# Fitting a helical minibinder to an SCP2 domain

Our target is an SCP2 domain-containing protein from Actinomycetes, or possibly one domain of it: MAVKFGSLDFYQAMADELNNDPEWAEKGKKLSYTMVYNYEAPVEGSFFVEFDQGRVVQVRDASAQDVEDANFVISGSSDVWRGIFEKKINPTVALTRGQLRVRGKMAQLLKNMSAFQHVIVAMTRVDFE

Our starting design is a minibinder of 63 residues: NEEDKELEKELIANPDSPEVFAKAAIASQVKEEAKSKGKKVSDFEAFSIAKPLFEIYKKEAAQ

Modelled complex:
Amino acid sequence: MAVKFGSLDFYQAMADELNNDPEWAEKGKKLSYTMVYNYEAPVEGSFFVEFDQGRVVQVRDASAQDVEDANFVISGSSDVWRGIFEKKINPTVALTRGQLRVRGKMAQLLKNMSAFQHVIVAMTRVDFE
Amino acid sequence: NEEDKELEKELIANPDSPEVFAKAAIASQVKEEAKSKGKKVSDFEAFSIAKPLFEIYKKEAAQ
């Protein structure tokens, strides 16, 4: 049941994980926002995910417009993303060292900081190859 | 550098803290904003700046 790393199928699997997670349903029930997960070299890709009141309602490859319009964009090399999902890199350390970078309104992030962290943890539960 | 290594030890001691995660996110924006102005800010400096900013954003989030 493994999906390809850094693929649209990976983010669909993440969406399924979150949409079947009762803890996420509670933590995210008032959260509606858009996120782009941006993968930089060596394997590039950008993935748009829309959250509507605690449900992932859209997953697609991100356009340039999506990157400009998203509420949050989180960027890092594909090696950093893989390390995070394999639990070899702590995402908080990666953020501090500039290996992972976030753009968005920090007040909105702080209002829901455990929810944003929960999504990253959910990604580590996706099986990939 | 030694300051960055000391910061990493602190982060490892609190690896799952949502507050430390939020401070790290703020620090990443501090570094990116400085970079856009042609400046380089160390990991330690960015996190140190992020600490008081966290309190400001926390008050905004509570409104």

Let's look at the site. One target helix presents Thr92, Val93, Leu95, Thr96 and Arg97. A strand from Arg101 to Arg103 leads into Gly104, and a further helical stretch carries Met106, Leu110, Met113, Gln117 and Ile120. The binder lays its second helix across this surface, with its first and third helices alongside. Any residue numbered 90 or higher here is the target's, and lower numbers are the binder's.

All structures and binding effects come from a computer model, not from measurement. Each candidate is made from the best design so far, the incumbent, and compared with it.

## Along the target's helices

We begin with Phe21→Gln, in the binder's second helix, where the ring rests against the target's Leu95 and Ile120. This binder is predicted to bind about as strongly as the incumbent, which stays. The glutamine touches Gln117 instead, and contacts around Met113 thin out, while Gln29 gains a hydrogen bond to the backbone of Val102. The gains may offset the losses.

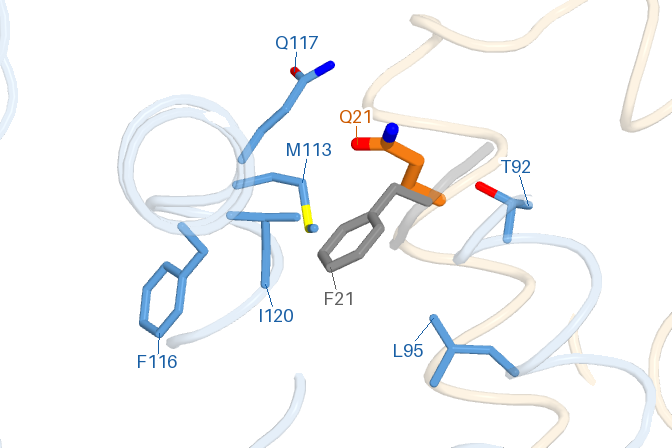
Phe21→Gln, with the old side chain gray, the new one orange, and target residues including Leu95, Gln117 and Ile120 blue. The close-ups each come from a single predicted structure, whose polar contacts are dashed; the text follows the consensus of the predictions, so the two can differ.

Nearby, Glu19→Arg reverses the charge of a side chain lying against the target's Met113. For the modelled complex, this is an essentially affinity-neutral change, and it is not kept. Arginine lies against Met113 too, which suggests that the contact uses the stalk of a long side chain, whichever charge sits at the tip.

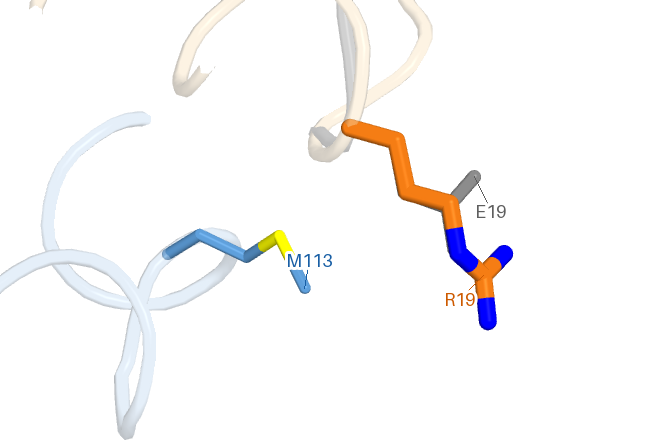
Glu19→Arg beside the target's Met113.

Now take Asp4→Ile together with Glu60→Pro. Asp4, in the first helix, has no settled contact with the target, and Glu60, in the third, only grazes Ala107. Following these substitutions, the complex shows impaired predicted binding, and the incumbent stays. The model cannot place this binder reliably, so we have no new contacts to read. Proline lacks the backbone hydrogen that a helix uses and is a reasonable suspect, but we cannot separate the two substitutions.

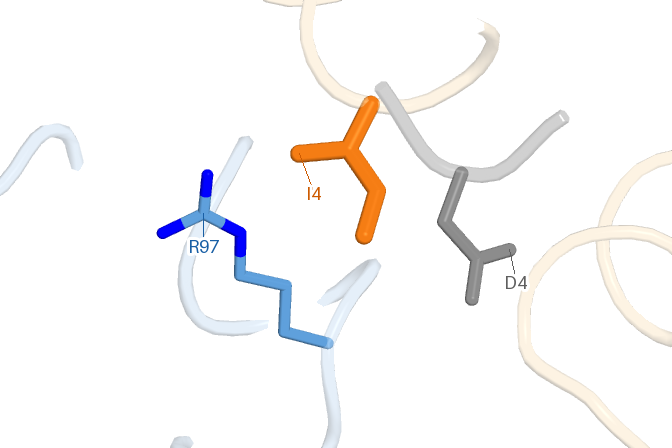
Asp4→Ile, shown with the target's Arg97.

Back at the glutamate against Met113, we have Glu19→Phe. Introducing it is expected to lower binding, so Glu19 remains. The ring finds no lasting contact, and the binder's Pro18, Ala22 and Ile26 lose touch with Ser114, Met113 and Leu110, respectively, although Phe21 gains some packing. Since arginine is tolerated, this position seems to suit a flexible, charged side chain better than a rigid aromatic one.

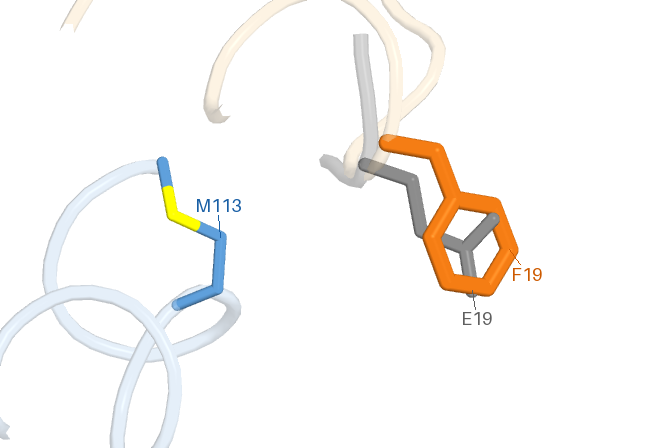
Glu19→Phe, shown with the target's Met113.

Phe54→Tyr adds a hydroxyl to a third-helix ring that leans on the target's Leu110. Introduce it, and what you get is no real shift in predicted binding, so the incumbent holds. Tyrosine still meets Leu110, while contacts around the binder's Pro18 and Phe21 reshuffle. The ring common to both residues probably supplies the packing.

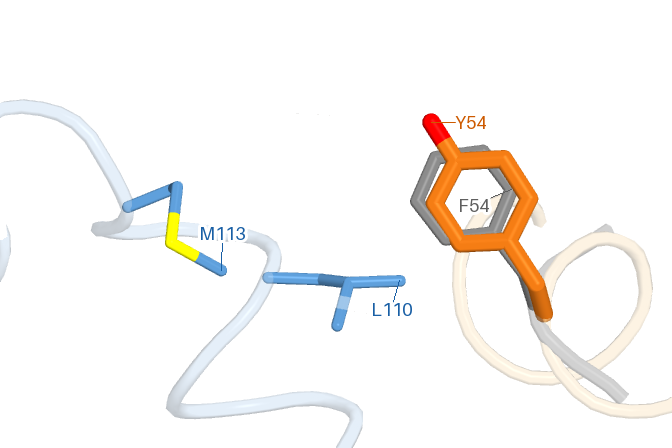
Phe54→Tyr near the target's Leu110 and Met113.

In the first helix, Glu8→Arg replaces a residue that touches Val93 and forms a salt bridge with Arg97. This binder is computed to bind about as well as the incumbent, and is not adopted. Arg8 makes no persistent contact, Leu11 and Asp43 part from Thr96, and Glu60 picks up Ala107. The salt bridge apparently contributes little, as is common when water competes for the charges.

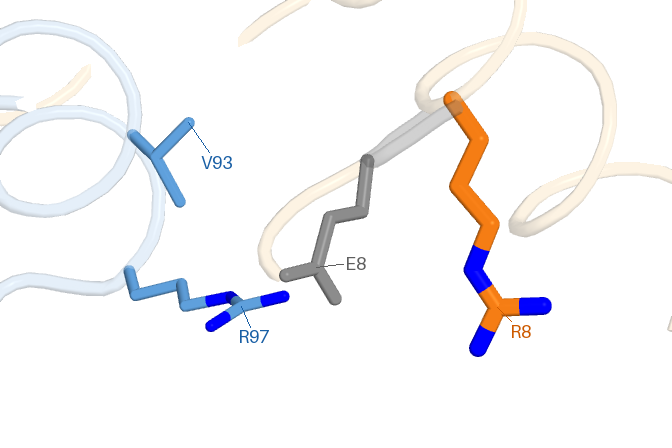
Glu8→Arg with the target's Val93 and Arg97.

## Around the target's Thr92 and Val93

Val20→Ile adds one carbon to a second-helix residue that just brushes Thr92. In the model, this is an affinity-enhancing change, and the candidate becomes the incumbent. The isoleucine itself still only brushes Thr92. Elsewhere, Leu11 now packs against Thr92, Gln29 hydrogen-bonds to the Val102 backbone, and Lys31 settles against Arg97, while Ile26 leaves Leu110. Perhaps the larger side chain adjusts how the binder's helices sit; its own contact does not explain the gain.

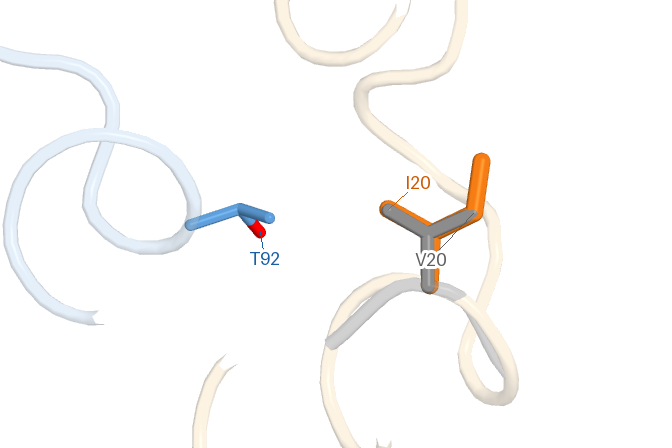
Val20→Ile beside the target's Thr92.

With Ile20 in place, we consider Leu11→Met and Glu19→Leu. Leu11, in the first helix, nestles among Thr92, Val93 and Thr96, and Glu19 lies against Met113. After these substitutions, the complex shows severely impaired predicted binding, and both are dropped. Met11 only skims Thr96, Leu19 only skims Met113, and the recently gained contacts of Gln29 and Lys31 disappear. Branched leucine may fit position 11 better than methionine, and position 19 may again disfavor a hydrophobic residue. Either could account for the decline.

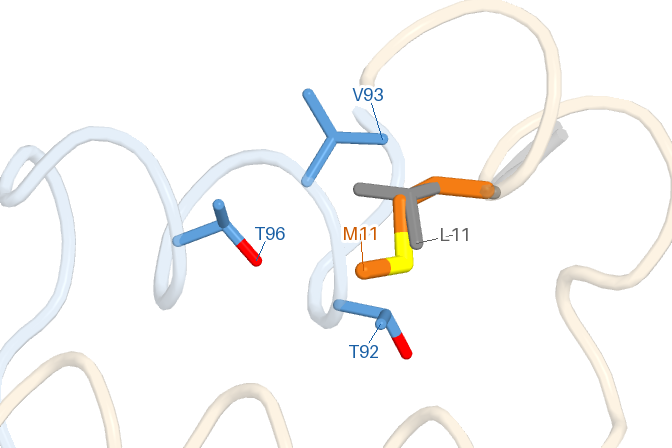
Leu11→Met with the target's Thr92, Val93 and Thr96.

Next door, Ile12→Ala trims a side chain that lightly touches Asn90 and Val93. Introducing it is predicted to lower binding, so Ile12 stays. Alanine keeps no regular contact with the target, and the distant bond from Gln29 to Val102 is lost. Even a peripheral side chain, it seems, can help seat the whole binder.

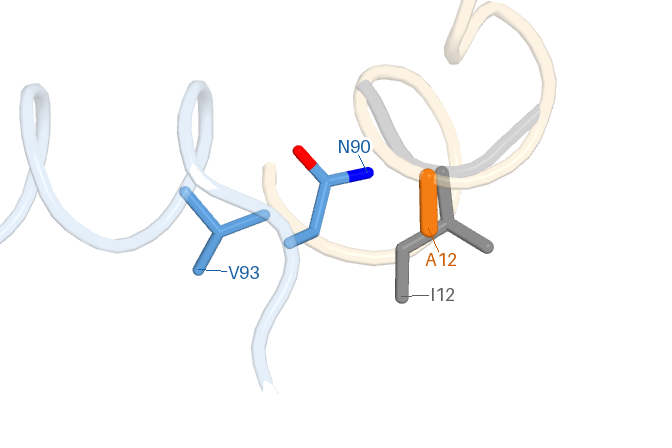
Ile12→Ala with the target's Asn90 and Val93.

## The binder's second helix and its surroundings

Here Phe21→Gln comes paired with Gln29→Asp. Phe21 rests on Leu95 and Ile120, while Gln29 hydrogen-bonds to the backbones of Val102 and Gly104 and lies against Met106. Make both substitutions, and what you get is a steep decline in predicted binding, with no trustworthy placement of the binder. The incumbent stays. Phe21→Gln alone is neutral in the starting design, so suspicion falls on Asp29, though a combined effect remains possible. Aspartate is shorter than glutamine, and its charged side chain cannot donate a hydrogen bond to a backbone carbonyl.

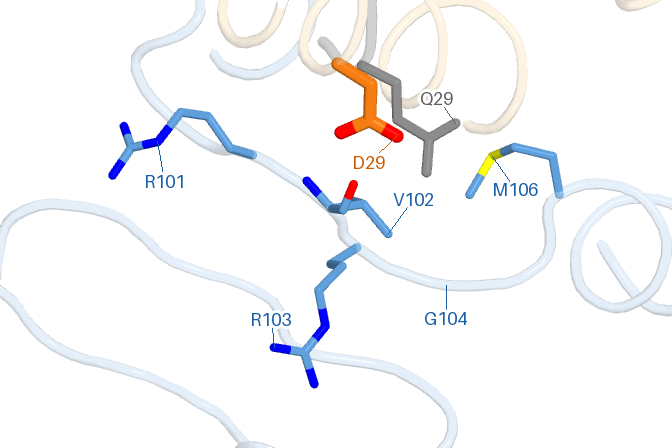
Gln29→Asp, laid onto the earlier design's pose, with the target's Arg101 through Gly104 and Met106.

Now consider Pro15→Glu with Ala24→Gly. Pro15, in the loop before the second helix, hydrogen-bonds through its backbone to Gln117. Ala24, within that helix, sits against Thr92 and Leu95. This binder is predicted to bind more strongly than the incumbent and takes its place, carrying both substitutions forward. Glu15 keeps the backbone bond, and Gly24 only grazes Thr92, Leu95 and Thr96. Ala27 now meets Thr96 as Asp43 leaves it, and Glu60 meets Ala107. Losing a methyl group may let the helices approach more closely, and losing proline may relax the loop, but neither substitution is tested alone.

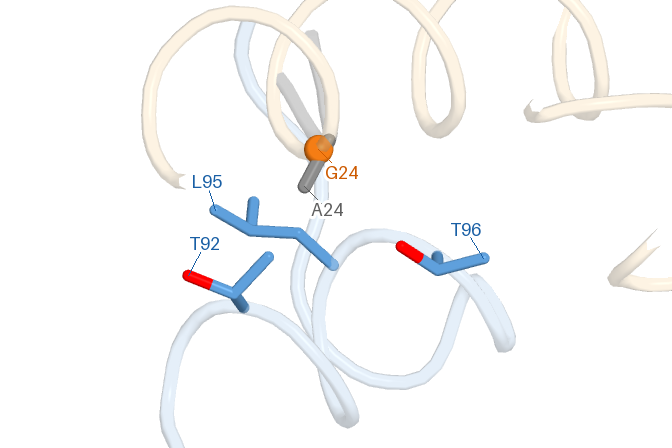
Ala24→Gly facing the target's Thr92, Leu95 and Thr96.

In the third helix, Asp43→Ser removes a negative charge that sits against the target's Arg97. For the complex, this is computed to be roughly affinity-neutral, and Asp43 is retained. Serine touches Thr96 instead and hydrogen-bonds to its backbone. One modest interaction appears to substitute for another.

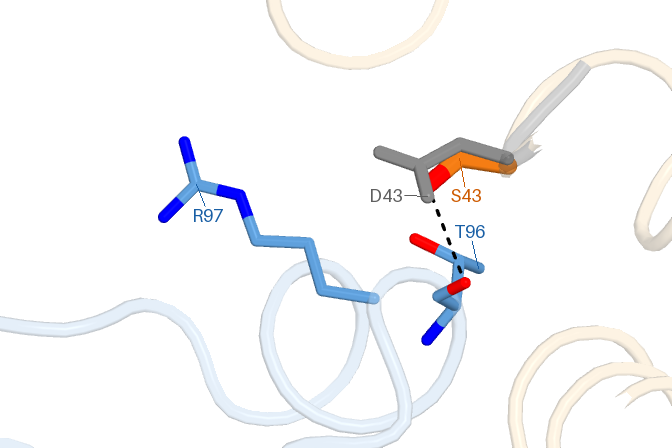
Asp43→Ser with the target's Thr96 and Arg97.

Further along that helix, Leu53→Lys changes a residue with no consistent target contact. Following the substitution, the complex shows essentially unchanged predicted binding, and the incumbent stands. Lysine does not engage the target either, which is probably why the added charge matters so little.

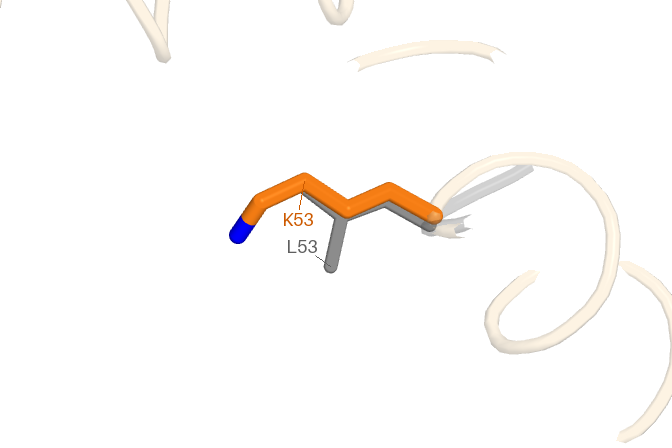
Leu53→Lys, with no target residue near enough to draw.

## The target's strand and the neighboring helices

Ala25→Leu and Gln29→Arg come together in the second helix. Ala25 lightly touches Leu95, Val102, Met106 and Leu109, and Gln29 holds the backbones of Val102 and Gly104 while resting on Met106. Introducing the pair is expected to leave binding intact but no better, so it is not kept. Leu25 packs against Leu95, Val102 and Met106, and Arg29 preserves the glutamine's contacts, plausibly because it too donates hydrogen bonds. Meanwhile Ala22 and Phe54 lose Leu110 as Tyr57 gains it, so the added packing may be paid for elsewhere.

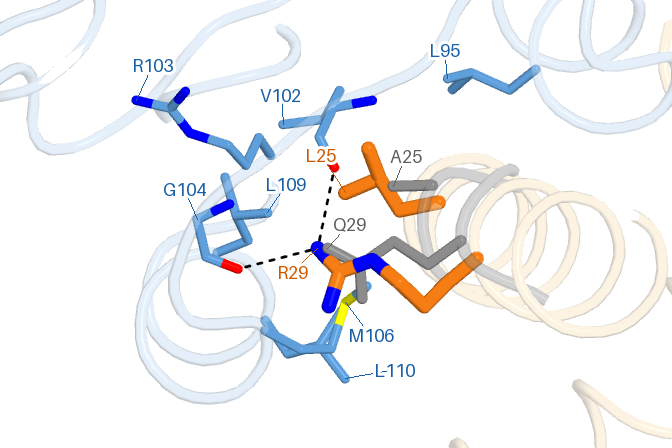
Ala25→Leu and Gln29→Arg amid target residues including Leu95, Val102, Gly104 and Met106.

Glu15→Gln takes the charge off the loop residue whose backbone bonds to Gln117. Put it in, and you get no appreciable shift in modelled binding, so Glu15 stays. The bond persists, as it does with proline and glutamate. This suggests that the earlier gain does not depend on a negative charge here.

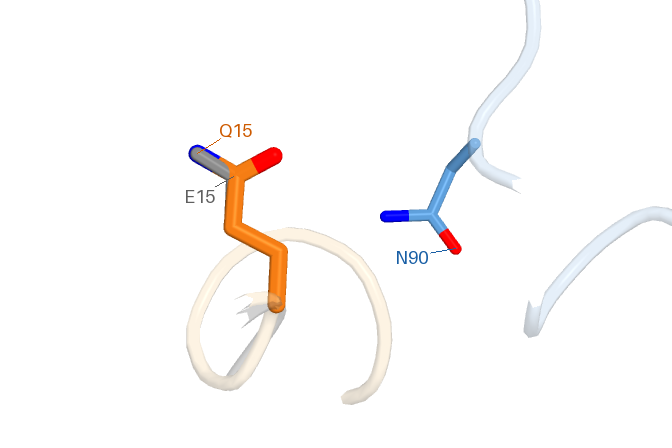
Glu15→Gln, shown with the target's Asn90.

Ala25→Phe and Gln29→Ile return us to the alanine facing Leu95 and Val102 and the glutamine bonded to the target's backbone. This binder is predicted to bind far more weakly than the incumbent, and is set aside. Phe25 packs against Leu95, Val102 and Leu109, while Ile29 keeps Met106 but loses the hydrogen bonds to Val102 and Gly104. That fits a need for a donor at position 29, although crowding by the new ring could also contribute.

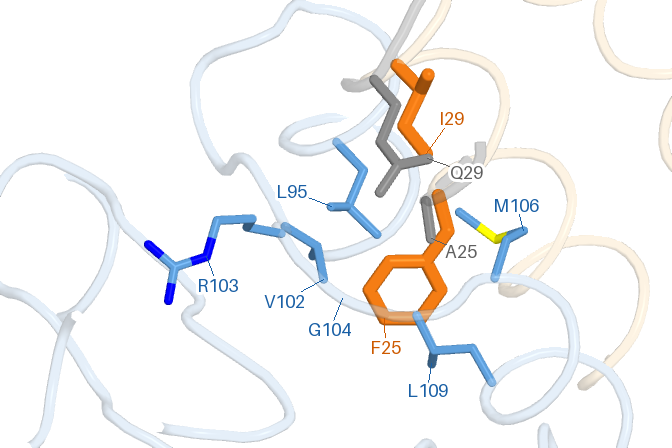
Ala25→Phe and Gln29→Ile with target residues including Leu95, Val102, Gly104, Met106 and Leu109.

Gly24→Phe puts a ring where glycine only grazes Thr92, Leu95 and Thr96. In the modelled complex, this is a strongly affinity-reducing change, and Gly24 remains. The ring does pack against Thr92 and Thr96, but Glu15 loses its bond to Gln117, and Pro18 shifts from Met113 and Ser114 onto Gln117. The likely reading is that bulk here pushes the second helix out of a position that glycine and alanine both allow.

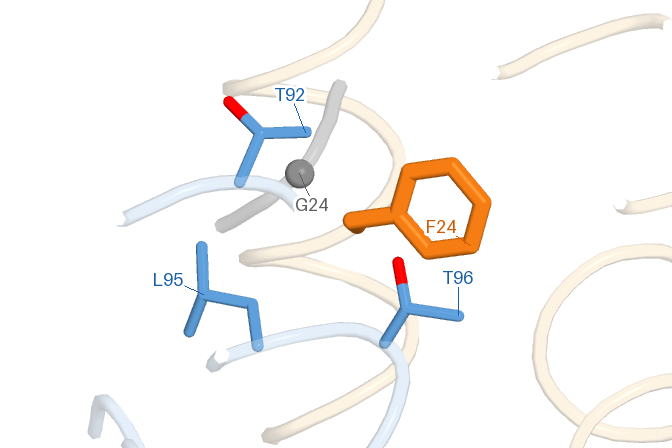
Gly24→Phe facing the target's Thr92, Leu95 and Thr96.

## The interface as a whole

The best design overall carries Pro15→Glu, Val20→Ile and Ala24→Gly: NEEDKELEKELIANEDSPEIFAKGAIASQVKEEAKSKGKKVSDFEAFSIAKPLFEIYKKEAAQ

It is predicted to bind far better than the starting design, and the model is confident of its interface.

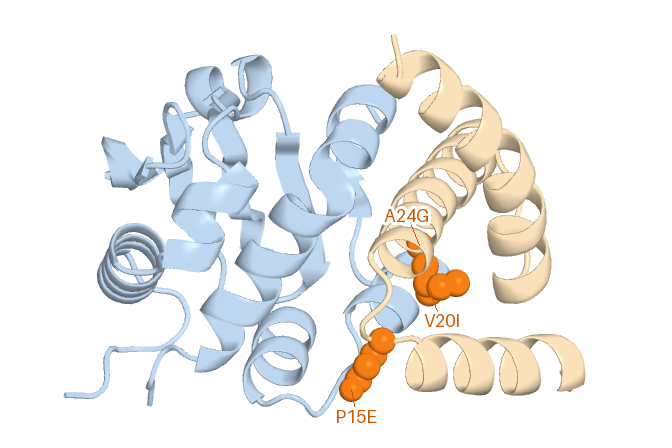
The final complex, with the target pale blue, the binder pale orange, and side chains that differ from the start as orange spheres.

So what does this target want? The predictions favor a closely seated second helix, with Pro18, Phe21, Ala22 and Ile26 covering the target's largely hydrophobic helical surface, and Ser28 and Gln29 bonding to its backbone around Val102. Position 29 appears to need a long hydrogen-bond donor, such as glutamine or arginine. Position 24 does best small, and position 20 prefers isoleucine to valine.

On the flanks, the predictions favor keeping branched hydrophobic residues at 11 and 12 and a long, charged side chain at 19. Either phenylalanine or tyrosine serves at 54, and the individual substitutions at 8, 15, 21, 43 and 53 make little computed difference.

They disfavor phenylalanine at 19 or 24 and alanine at 12. Less certainly, because these come in pairs, they argue against aspartate or isoleucine at 29, phenylalanine at 25, and proline in the third helix. Extra packing at one position earns no predicted gain when it unsettles the rest of the interface.